Minibinder designs against a Streptococcus universal stress protein

Target, the universal stress protein from Streptococcus: MTQQKYENIMVAVDGSREAELAFEKGVNVALRNASRLTIAHVIDTRALQSVSTFDAEVYEDLQEEAQKLMTEYKEKAQKAGVKYVDVVIELGNPKTLLSTDIPDEHKVDLIMVGATGLNAFERLLVGSSSEYILRHAKVDLLVVRDKEKTF

Starting binder: MKILRFEGGNAIRQRDDSITLYFRKDATQEERDEAVDIVLRILKDGNFKPLKDSEEGYNFPDI

Folding the sequences together gives this model.
């Protein structure tokens, strides 16, 4: 039996413009596939190591801020007609969480990411989480780019 | 729309706003890296010449 549709699509969001575009496309792809939509955001604890403190209050504030943003995404997807929308917020390493851990736990069969950090114009992002996800994910991948952006 | 097919069934599908990588379940890391390198080149240069395969016979999920 040939699989005809994706059943659970994950969109990774990080606040960038291309992640926003990936979310917008993810809503439409979910509608066309009648699939679940999992919206995933990882609070990168590696970036927090530079502040020399792991204050529980700082983590709580970051999670609260992320929850507010993800609630807005969830509401937008539901208003567009996506029947099942999950929000996932994790603290940790976005490379492993987005490429394998979250997809495996939620039985994701398509991962969608923005192209941010994948082009050579933004050299500081070489080896970014997006490239790691492309190389290590075990499901289909959809990379979304701003078609007006010149490389 | 352009499609590059790999022997064994992996594929890259390029559209104006997105690139999709289709992997078979048993794709090796080497096969994945080959496809990813092509995607990164497309994103860097915007000029990807190997995509000459047709869509004939492909049943892609609707994206």
């Amino acid at each position: 039996m040939t699989q005809q549709k994706y059943e659970n699509i994950m969109v990774a969001v990080d606040g960038s413009r291309e992640a926003e575009l990936a979310f917008e496309k993810g809503v439409n792809v979910a509608l066309r596939n009648a699939s679940r939509l999992t919206i995933a955001h990882v609070i990168d604890t590696r970036a927090l190591q530079s502040v020399s403190t792991f204050d529980a209050e700082v983590y709580e504030d970051l999670q609260e801020e992320a929850q507010k943003l993800m609630t807005e995404y969830k509401e937008k997807a539901q208003k567009a007609g996506v029947k099942y929308v999950d929000v996932v917020i994790e603290l940790g390493n976005p490379k492993t969480l987005l490429s394998t851990d979250i997809p495996d736990e939620h039985k994701v069969d398509l991962i969608m990411v923005g192209a941010t950090g994948l082009n050579a114009f933004e050299r500081l992002l070489v080896g970014s989480s997006s490239e790691y996800i492309l190389r290590h994910a075990k499901v289909d991948l959809l990379v979304v780019r701003d078609k007006e952006k010149t490389f | 729309m352009k499609i590059l097919r790999f022997e064994g069934g992996n594929a890259i599908r390029q559209r104006d706003d997105s690139i999709t990588l289709y992997f078979r379940k048993d794709a090796t890391q080497e096969e994945r890296d080959e496809a990813v390198d092509i995607v990164l080149r497309i994103l860097k240069d915007g000029n990807f010449k190997p995509l000459k395969d047709s869509e004939e016979g492909y049943n892609f999920p609707d994206i």

All structures here are predicted, and every binding outcome is computed from their interfaces rather than measured.

Design 1. Ile19Val leaves predicted binding unchanged. Position 19 lies in the binder's third strand and pairs with target Val143 through a backbone hydrogen bond, which the smaller valine also makes. Binder Thr20 picks up packing against target Leu142, to no clear benefit. The starting binder remains the incumbent.

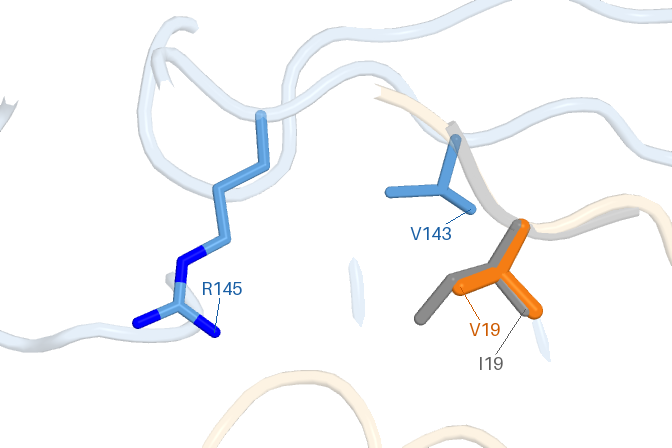
Ile19Val near target Val143 and Arg145, with the old side chain in gray, the new one in orange and target residues in blue. Throughout, dashed lines are the polar contacts of just the one model drawn; the discussion ignores those that don't recur across predictions.

Design 2. With Ile19Val, Tyr22Trp and Ile63Val together, computed binding holds level. Val19 keeps its strand pairing, and Trp22 adds a hydrogen bond to target Tyr6 while still lying against Asp140. At the binder's C-terminus, Val63 retains the hydrophobic contacts with target Val29 and Leu142 and also meets Tyr6. Binder Asp33 loses its salt bridge to target Arg135, so gains and losses may cancel. None of the three is kept.

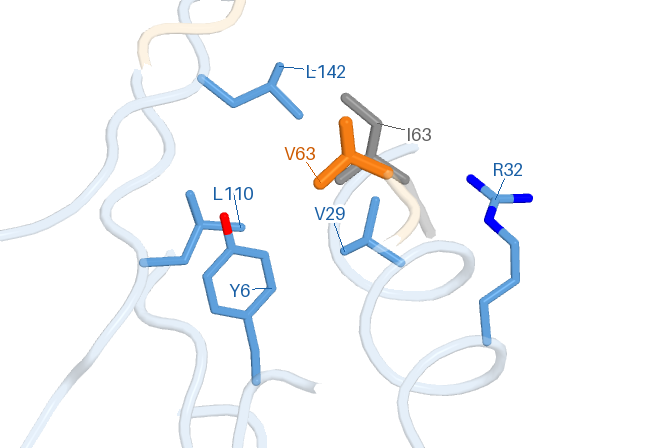
Ile63Val among target Tyr6, Val29, Arg32, Leu110 and Leu142.

Design 3. Gln14Asn sharply reduces predicted binding. Neither side chain at this position in the second strand makes a steady target contact, so the effect appears indirect. Nearby, binder Asp17 loses both its salt bridge to target Lys25 and its backbone pairing with Arg145. Binder Asp16 takes over the salt bridge, which suggests that the loop has shifted unfavorably. Gln14 stays.

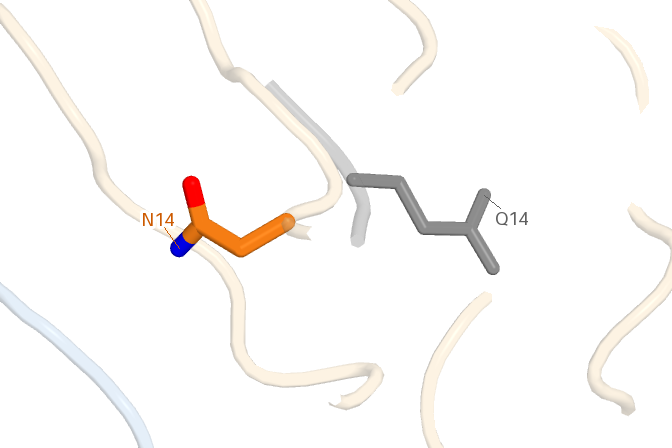
Gln14Asn, with the earlier binder superimposed on the new pose and no target residue near enough to be drawn.

Design 4. Leu21Met improves the modelled interface. Like leucine, methionine in the third strand pairs with the backbone of target Leu141 and packs against that residue, but it also reaches Leu134. Its longer, flexible side chain probably fits this hydrophobic patch better, although binder Phe23 gives up its own contact with Leu141. This design becomes the incumbent.

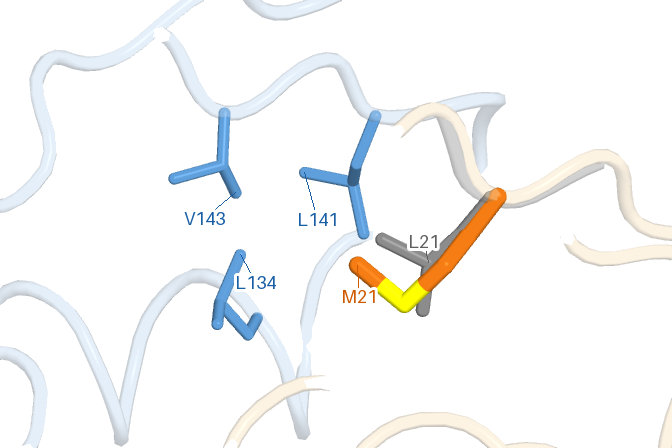
Leu21Met beside target Leu134, Leu141 and Val143.

Design 5. Arg32Glu makes computed binding go down. From the binder's first helix, Arg32 hydrogen-bonds to the backbone of target Ala137 and lies against Ala137 and Lys138. Glutamate only grazes target Arg135. Being shorter and unable to donate a hydrogen bond to a backbone carbonyl, it seems a poor partner for this loop, and it is not adopted.

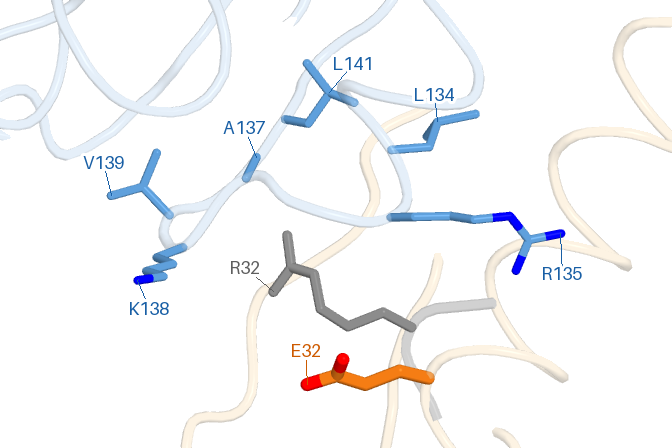
Arg32Glu near target Leu134, Arg135, Ala137 and Lys138.

Design 6. Under Arg32Tyr, Asp37Gln and Phe60Trp, the modelled interface deteriorates. Tyr32 still hydrogen-bonds to the target backbone, at Leu134 and Ala137, and neither residue at loop position 60 makes steady contact. Neutral Gln37 cannot reproduce the salt bridge to target Arg135, and binder Gln29 and Asp33 also lose their bonds to that residue. This loss of the helix's polar attachments is a plausible cause, though no single replacement can be blamed. The incumbent stands.

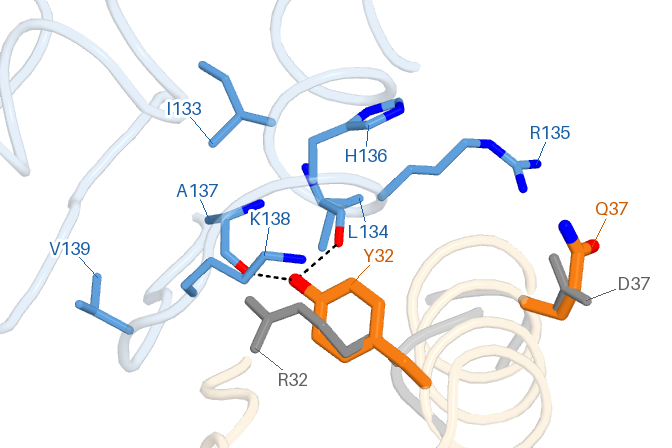
Arg32Tyr and Asp37Gln along the target segment from Ile133 to Val139.

Design 7. Combining Val36Ile, Lys44Ile and Phe60Tyr greatly reduces predicted binding, and the binder can no longer be placed reliably. Of the three original residues, only Val36 in the first helix has steady target contacts, against Leu134 and Arg135. An extra methyl group might crowd that spot, but there is no trustworthy structure to show it. All three are discarded.

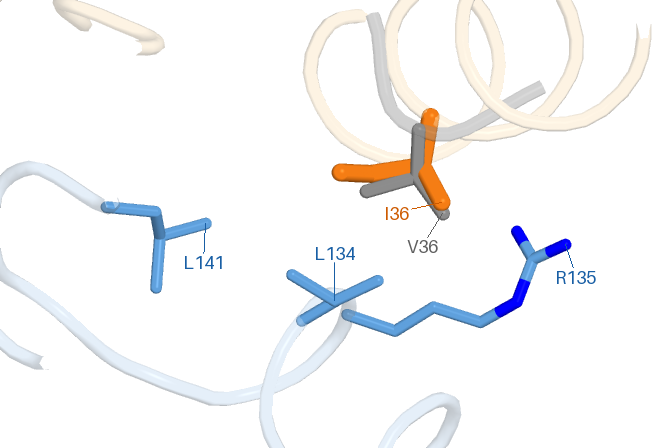
Val36Ile with target Leu134, Arg135 and Leu141.

Design 8. Phe23Arg, Arg32Gln and Ile63Glu together lower computed binding. Arg23, just past the third strand, keeps the backbone bond to target Asp140 and adds a hydrogen bond to the Ala137 backbone, while Gln32 turns toward target Leu134 and Arg135. Glu63 loses contact with target Tyr6 and puts a charge against hydrophobic Val29 and Leu142, which is probably costly. Binder Met21 also stops packing on target Leu141. The incumbent is retained.

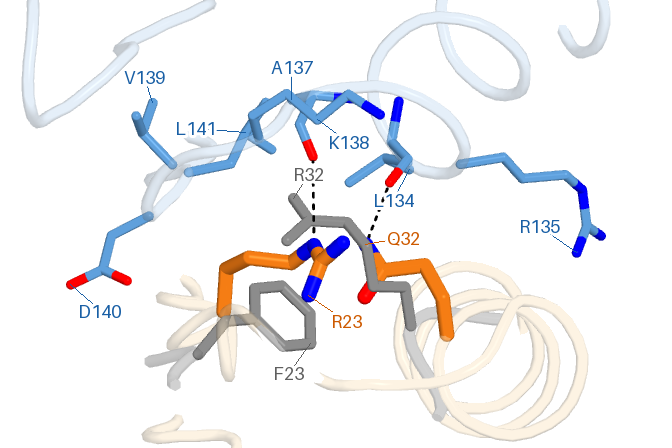
Arg32Gln and Phe23Arg near target Leu134, Arg135 and Ala137 through Leu141.

Design 9. With Tyr22His, predicted binding falls steeply. Histidine still rests against target Asp140 and adds hydrogen bonds to it and to Tyr6, so the local contacts do not explain the drop. Farther away, binder Asp17 loses its bonds to target Lys25 and Arg145, and binder Asp16 takes up the salt bridge. The same pattern appears in design 3, suggesting that this loop's position matters. Tyr22 stays.

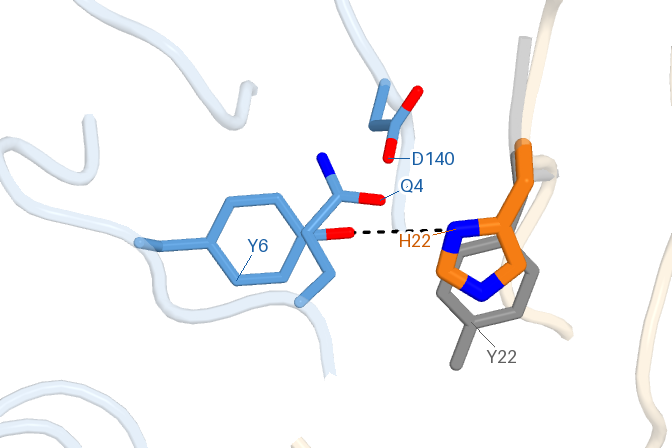
Tyr22His beside target Gln4, Tyr6 and Asp140.

Design 10. Asp33His, Ile42Leu and Asp62Asn leave the modelled interface about as good as before. In the first helix, His33 exchanges the salt bridge with target Arg135 for a hydrogen bond and packing, and Leu42, like isoleucine, only brushes Arg145. Asn62 gives up the salt bridge to target Arg32 but still lies against it and keeps a backbone bond to Asn33. Neither charge seems essential in this combination. The incumbent does not change.

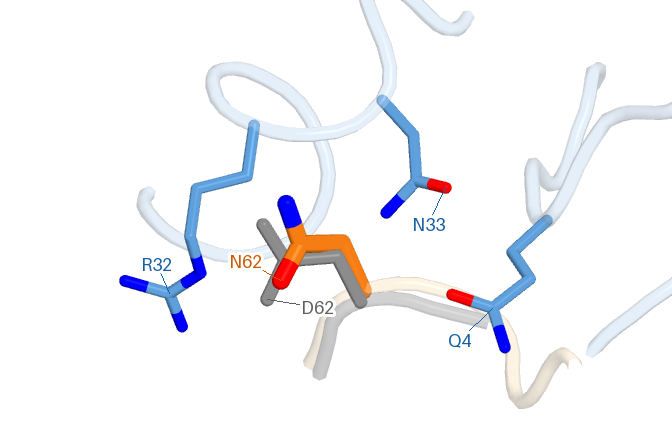
Asp62Asn near target Gln4, Arg32 and Asn33.

Design 11. For Ser18Gln, Gln29Asn and Phe60Tyr, computed binding goes down. Gln18 in the third strand gains a hydrogen bond to target Lys25 but loses serine's contact with Val144. The shorter Asn29 in the first helix bonds to target Lys138 instead of the Arg135 backbone, and Tyr60 scarcely reaches target Gln3. The new bonds may be poor substitutes for the original contacts. The set is dropped.

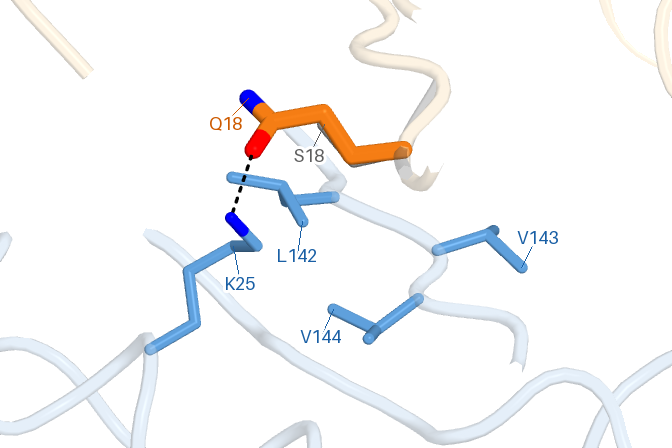
Ser18Gln with target Lys25, Leu142, Val143 and Val144.

Design 12. With Asp17Glu, Arg32Met and Leu40Tyr, the modelled interface deteriorates badly, and no dependable binding arrangement emerges. Three contact points change at once: Asp17 at target Lys25 and Arg145, Arg32 at the target's Ala137 backbone, and Leu40 against target Glu131. Methionine cannot supply arginine's hydrogen bond and tyrosine may be too bulky, but their effects cannot be separated. Nothing is carried forward.

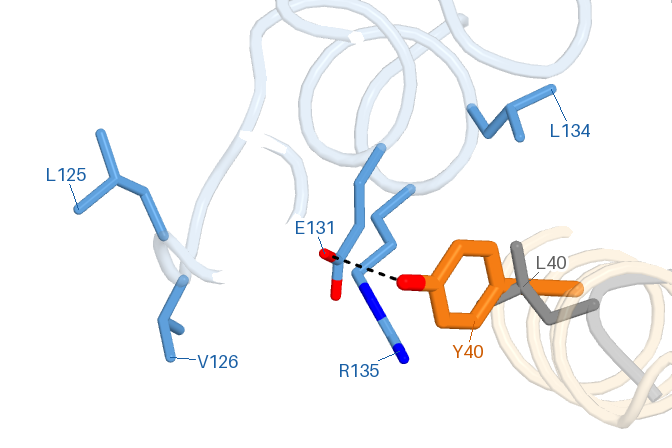
Leu40Tyr among target Leu125, Val126, Glu131, Leu134 and Arg135.

Design 13. Asp17Trp, Ile19Val and Arg32Met reduce predicted binding. Trp17 keeps the backbone pairing with target Arg145 and packs against Lys147, but has no charge to offer Lys25. Met32 makes no steady contact, and binder Gln29 loses its bond to the target's Arg135 backbone. Val19 pairs as before and is neutral alone in design 1, making the other two replacements the likelier causes. The incumbent stands.

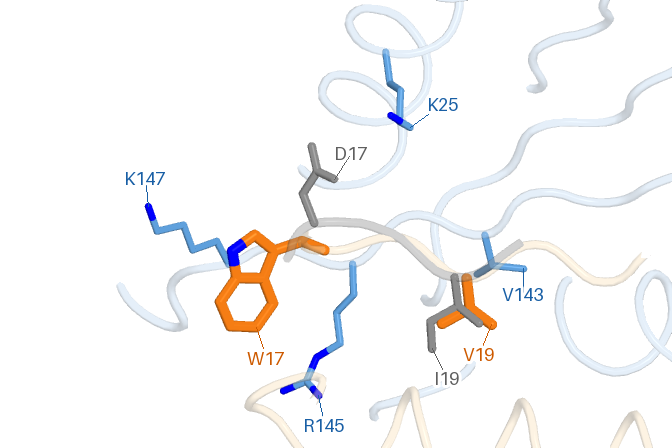
Asp17Trp and Ile19Val near target Lys25, Val143, Arg145 and Lys147.

Design 14. With Arg15Asn, Asn59Gly and Ile63Val, computed binding goes up. Arg15 in the second strand sits close to the like charge of target Lys25. Asparagine removes that presumed repulsion and makes a backbone hydrogen bond to target Arg145, while binder Asp17 now packs against Lys25. Gly59 lightly touches target Gln4. Val63 loses target Tyr6 but keeps Val29 and Leu142, and makes a backbone bond to target Arg32. Charge relief is a reasonable explanation, although no replacement is tested alone. All three join Met21 in the new incumbent.

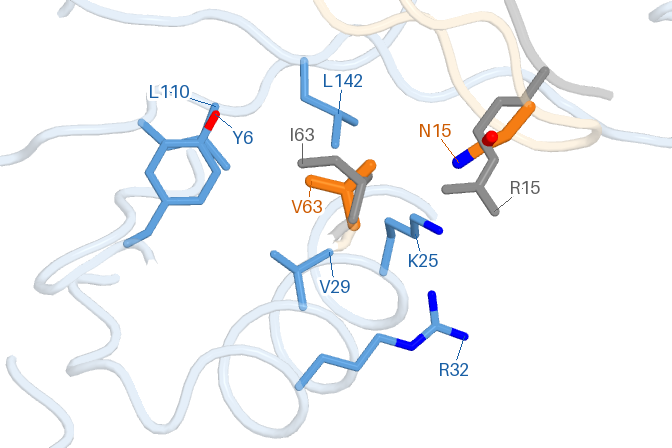
Ile63Val and Arg15Asn with target Tyr6, Lys25, Val29, Arg32 and Leu142.

Design 15. Asp62Pro leaves predicted binding essentially unchanged. Proline in the C-terminal loop preserves the backbone hydrogen bond to target Asn33 and adds packing against target Arg32 and Asn33. As in design 10, this position appears to need its backbone more than its negative charge. The incumbent keeps Asp62.

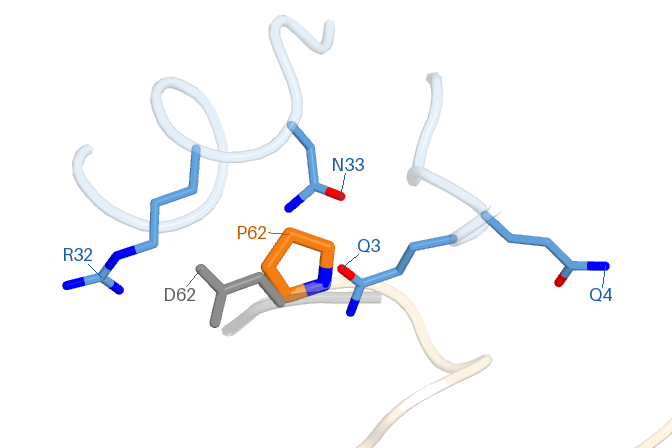
Asp62Pro beside target Gln3, Gln4, Arg32 and Asn33.

Design 16. Asn15Tyr, Met21Lys and Val63Phe send computed binding far down, leaving the position of the binder uncertain. Lysine would bring a charge to the hydrophobic site at target Leu141, and phenylalanine may overfill the space by target Val29 and Leu142. Tyrosine could disturb the backbone bond from position 15 to target Arg145. These remain guesses, and none of the replacements is kept.

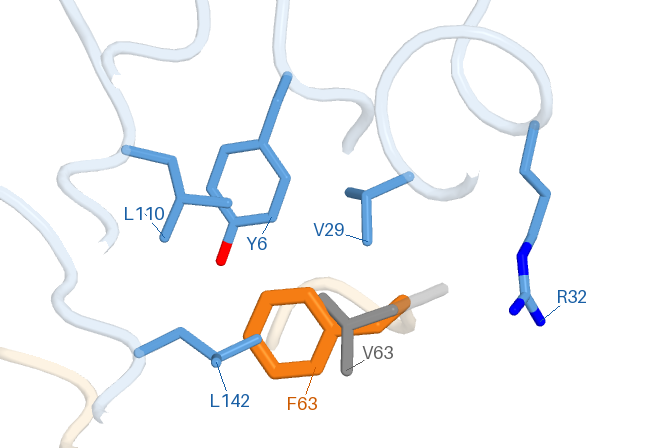
Val63Phe among target Tyr6, Val29, Arg32, Leu110 and Leu142.

Design 17. With Ser18Val, Tyr22Trp and Asp45Glu, predicted binding is reduced. Val18 adds packing against target Lys25, but neighboring binder Asp17 loses both its packing and its salt bridge there, perhaps because valine competes for the lysine. Trp22 hydrogen-bonds to target Tyr6, while binder Thr20 loses contact with target Leu142. Helix position 45 makes no steady contact in either form. The incumbent is retained.

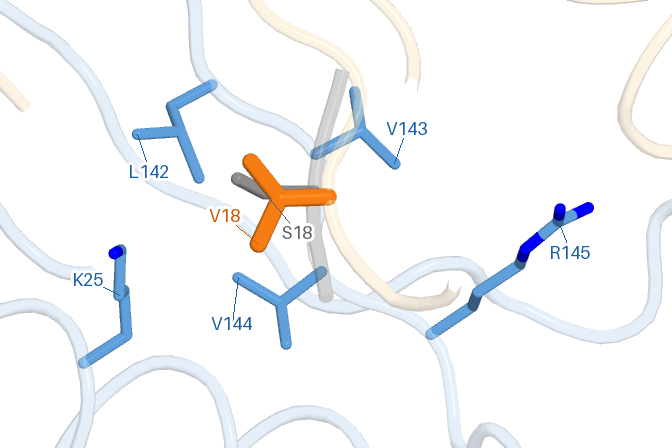
Ser18Val near target Lys25 and Leu142 through Arg145.

Design 18. Tyr22Trp on its own makes the modelled interface deteriorate, so it may account for some of the loss in design 17. The hydrogen bond to target Tyr6 forms again, but binder Asp17, Thr20 and Arg32 lose their packing against target Lys25, Leu142 and Lys138, respectively. The larger ring may shift the binder slightly, although it is tolerated in the different setting of design 2. Tyr22 stays.

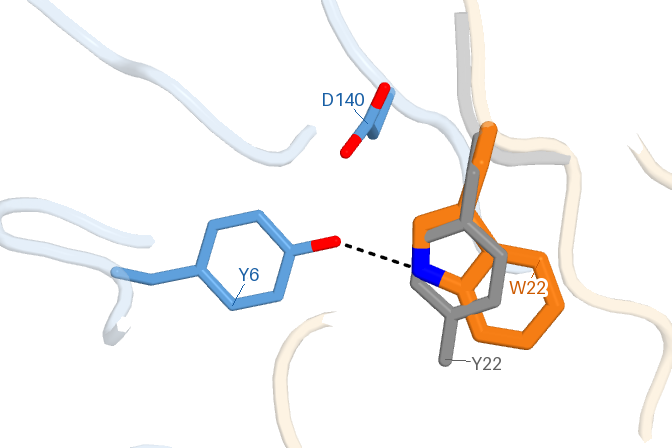
Tyr22Trp beside target Tyr6 and Asp140.

The best design overall is design 14, which carries Arg15Asn, Leu21Met, Asn59Gly and Ile63Val. Its interface is confidently modelled, and its predicted binding is improved over the start.

Final binder: MKILRFEGGNAIRQNDDSITMYFRKDATQEERDEAVDIVLRILKDGNFKPLKDSEEGYGFPDV

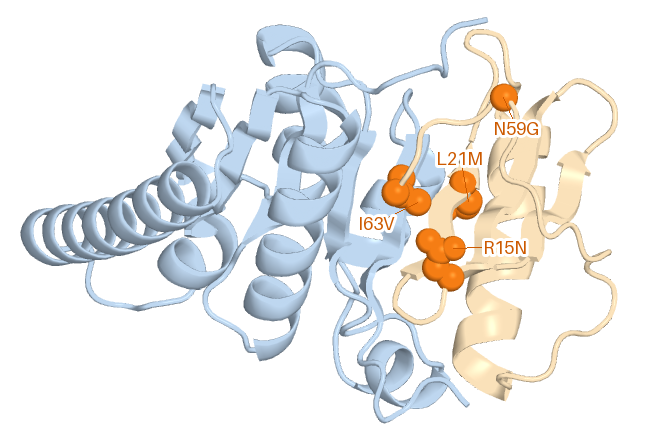
The whole final complex, with the target in pale blue, the binder in pale orange and side chains that differ from the start as orange spheres.

The predictions favor a binder that pairs with the target strand from Asp140 to Arg145, using the backbones of binder residues 17, 19, 21 and 23. Along that edge they favor Asp17 opposite target Lys25, a neutral residue at 15, a flexible hydrophobic methionine at 21 against target Leu141, and tyrosine at 22. Position 19 accepts isoleucine or valine.

On the binder's helix, the favored residues are Arg32 to donate hydrogen bonds to the target backbone around Ala137, Gln29 and Asp37 to engage target Arg135, and aliphatic Val36, Leu40 and Leu43 for packing. Position 33 can apparently meet target Arg135 with either a salt bridge or a hydrogen bond. At the C-terminus, position 62 is tolerant, while a compact hydrophobic residue at 63 suits target Val29 and Leu142.

The predictions argue against replacing binder Arg32 and against changes that displace the Asp17 loop, even at a noncontact position such as Gln14. On weaker evidence from combined replacements, they also disfavor positive charge near target Lys25, charged residues at 21 or 63, and added bulk at 36, 40 or 63. An extra hydrogen bond does not by itself improve predicted binding, particularly when established contacts are lost elsewhere.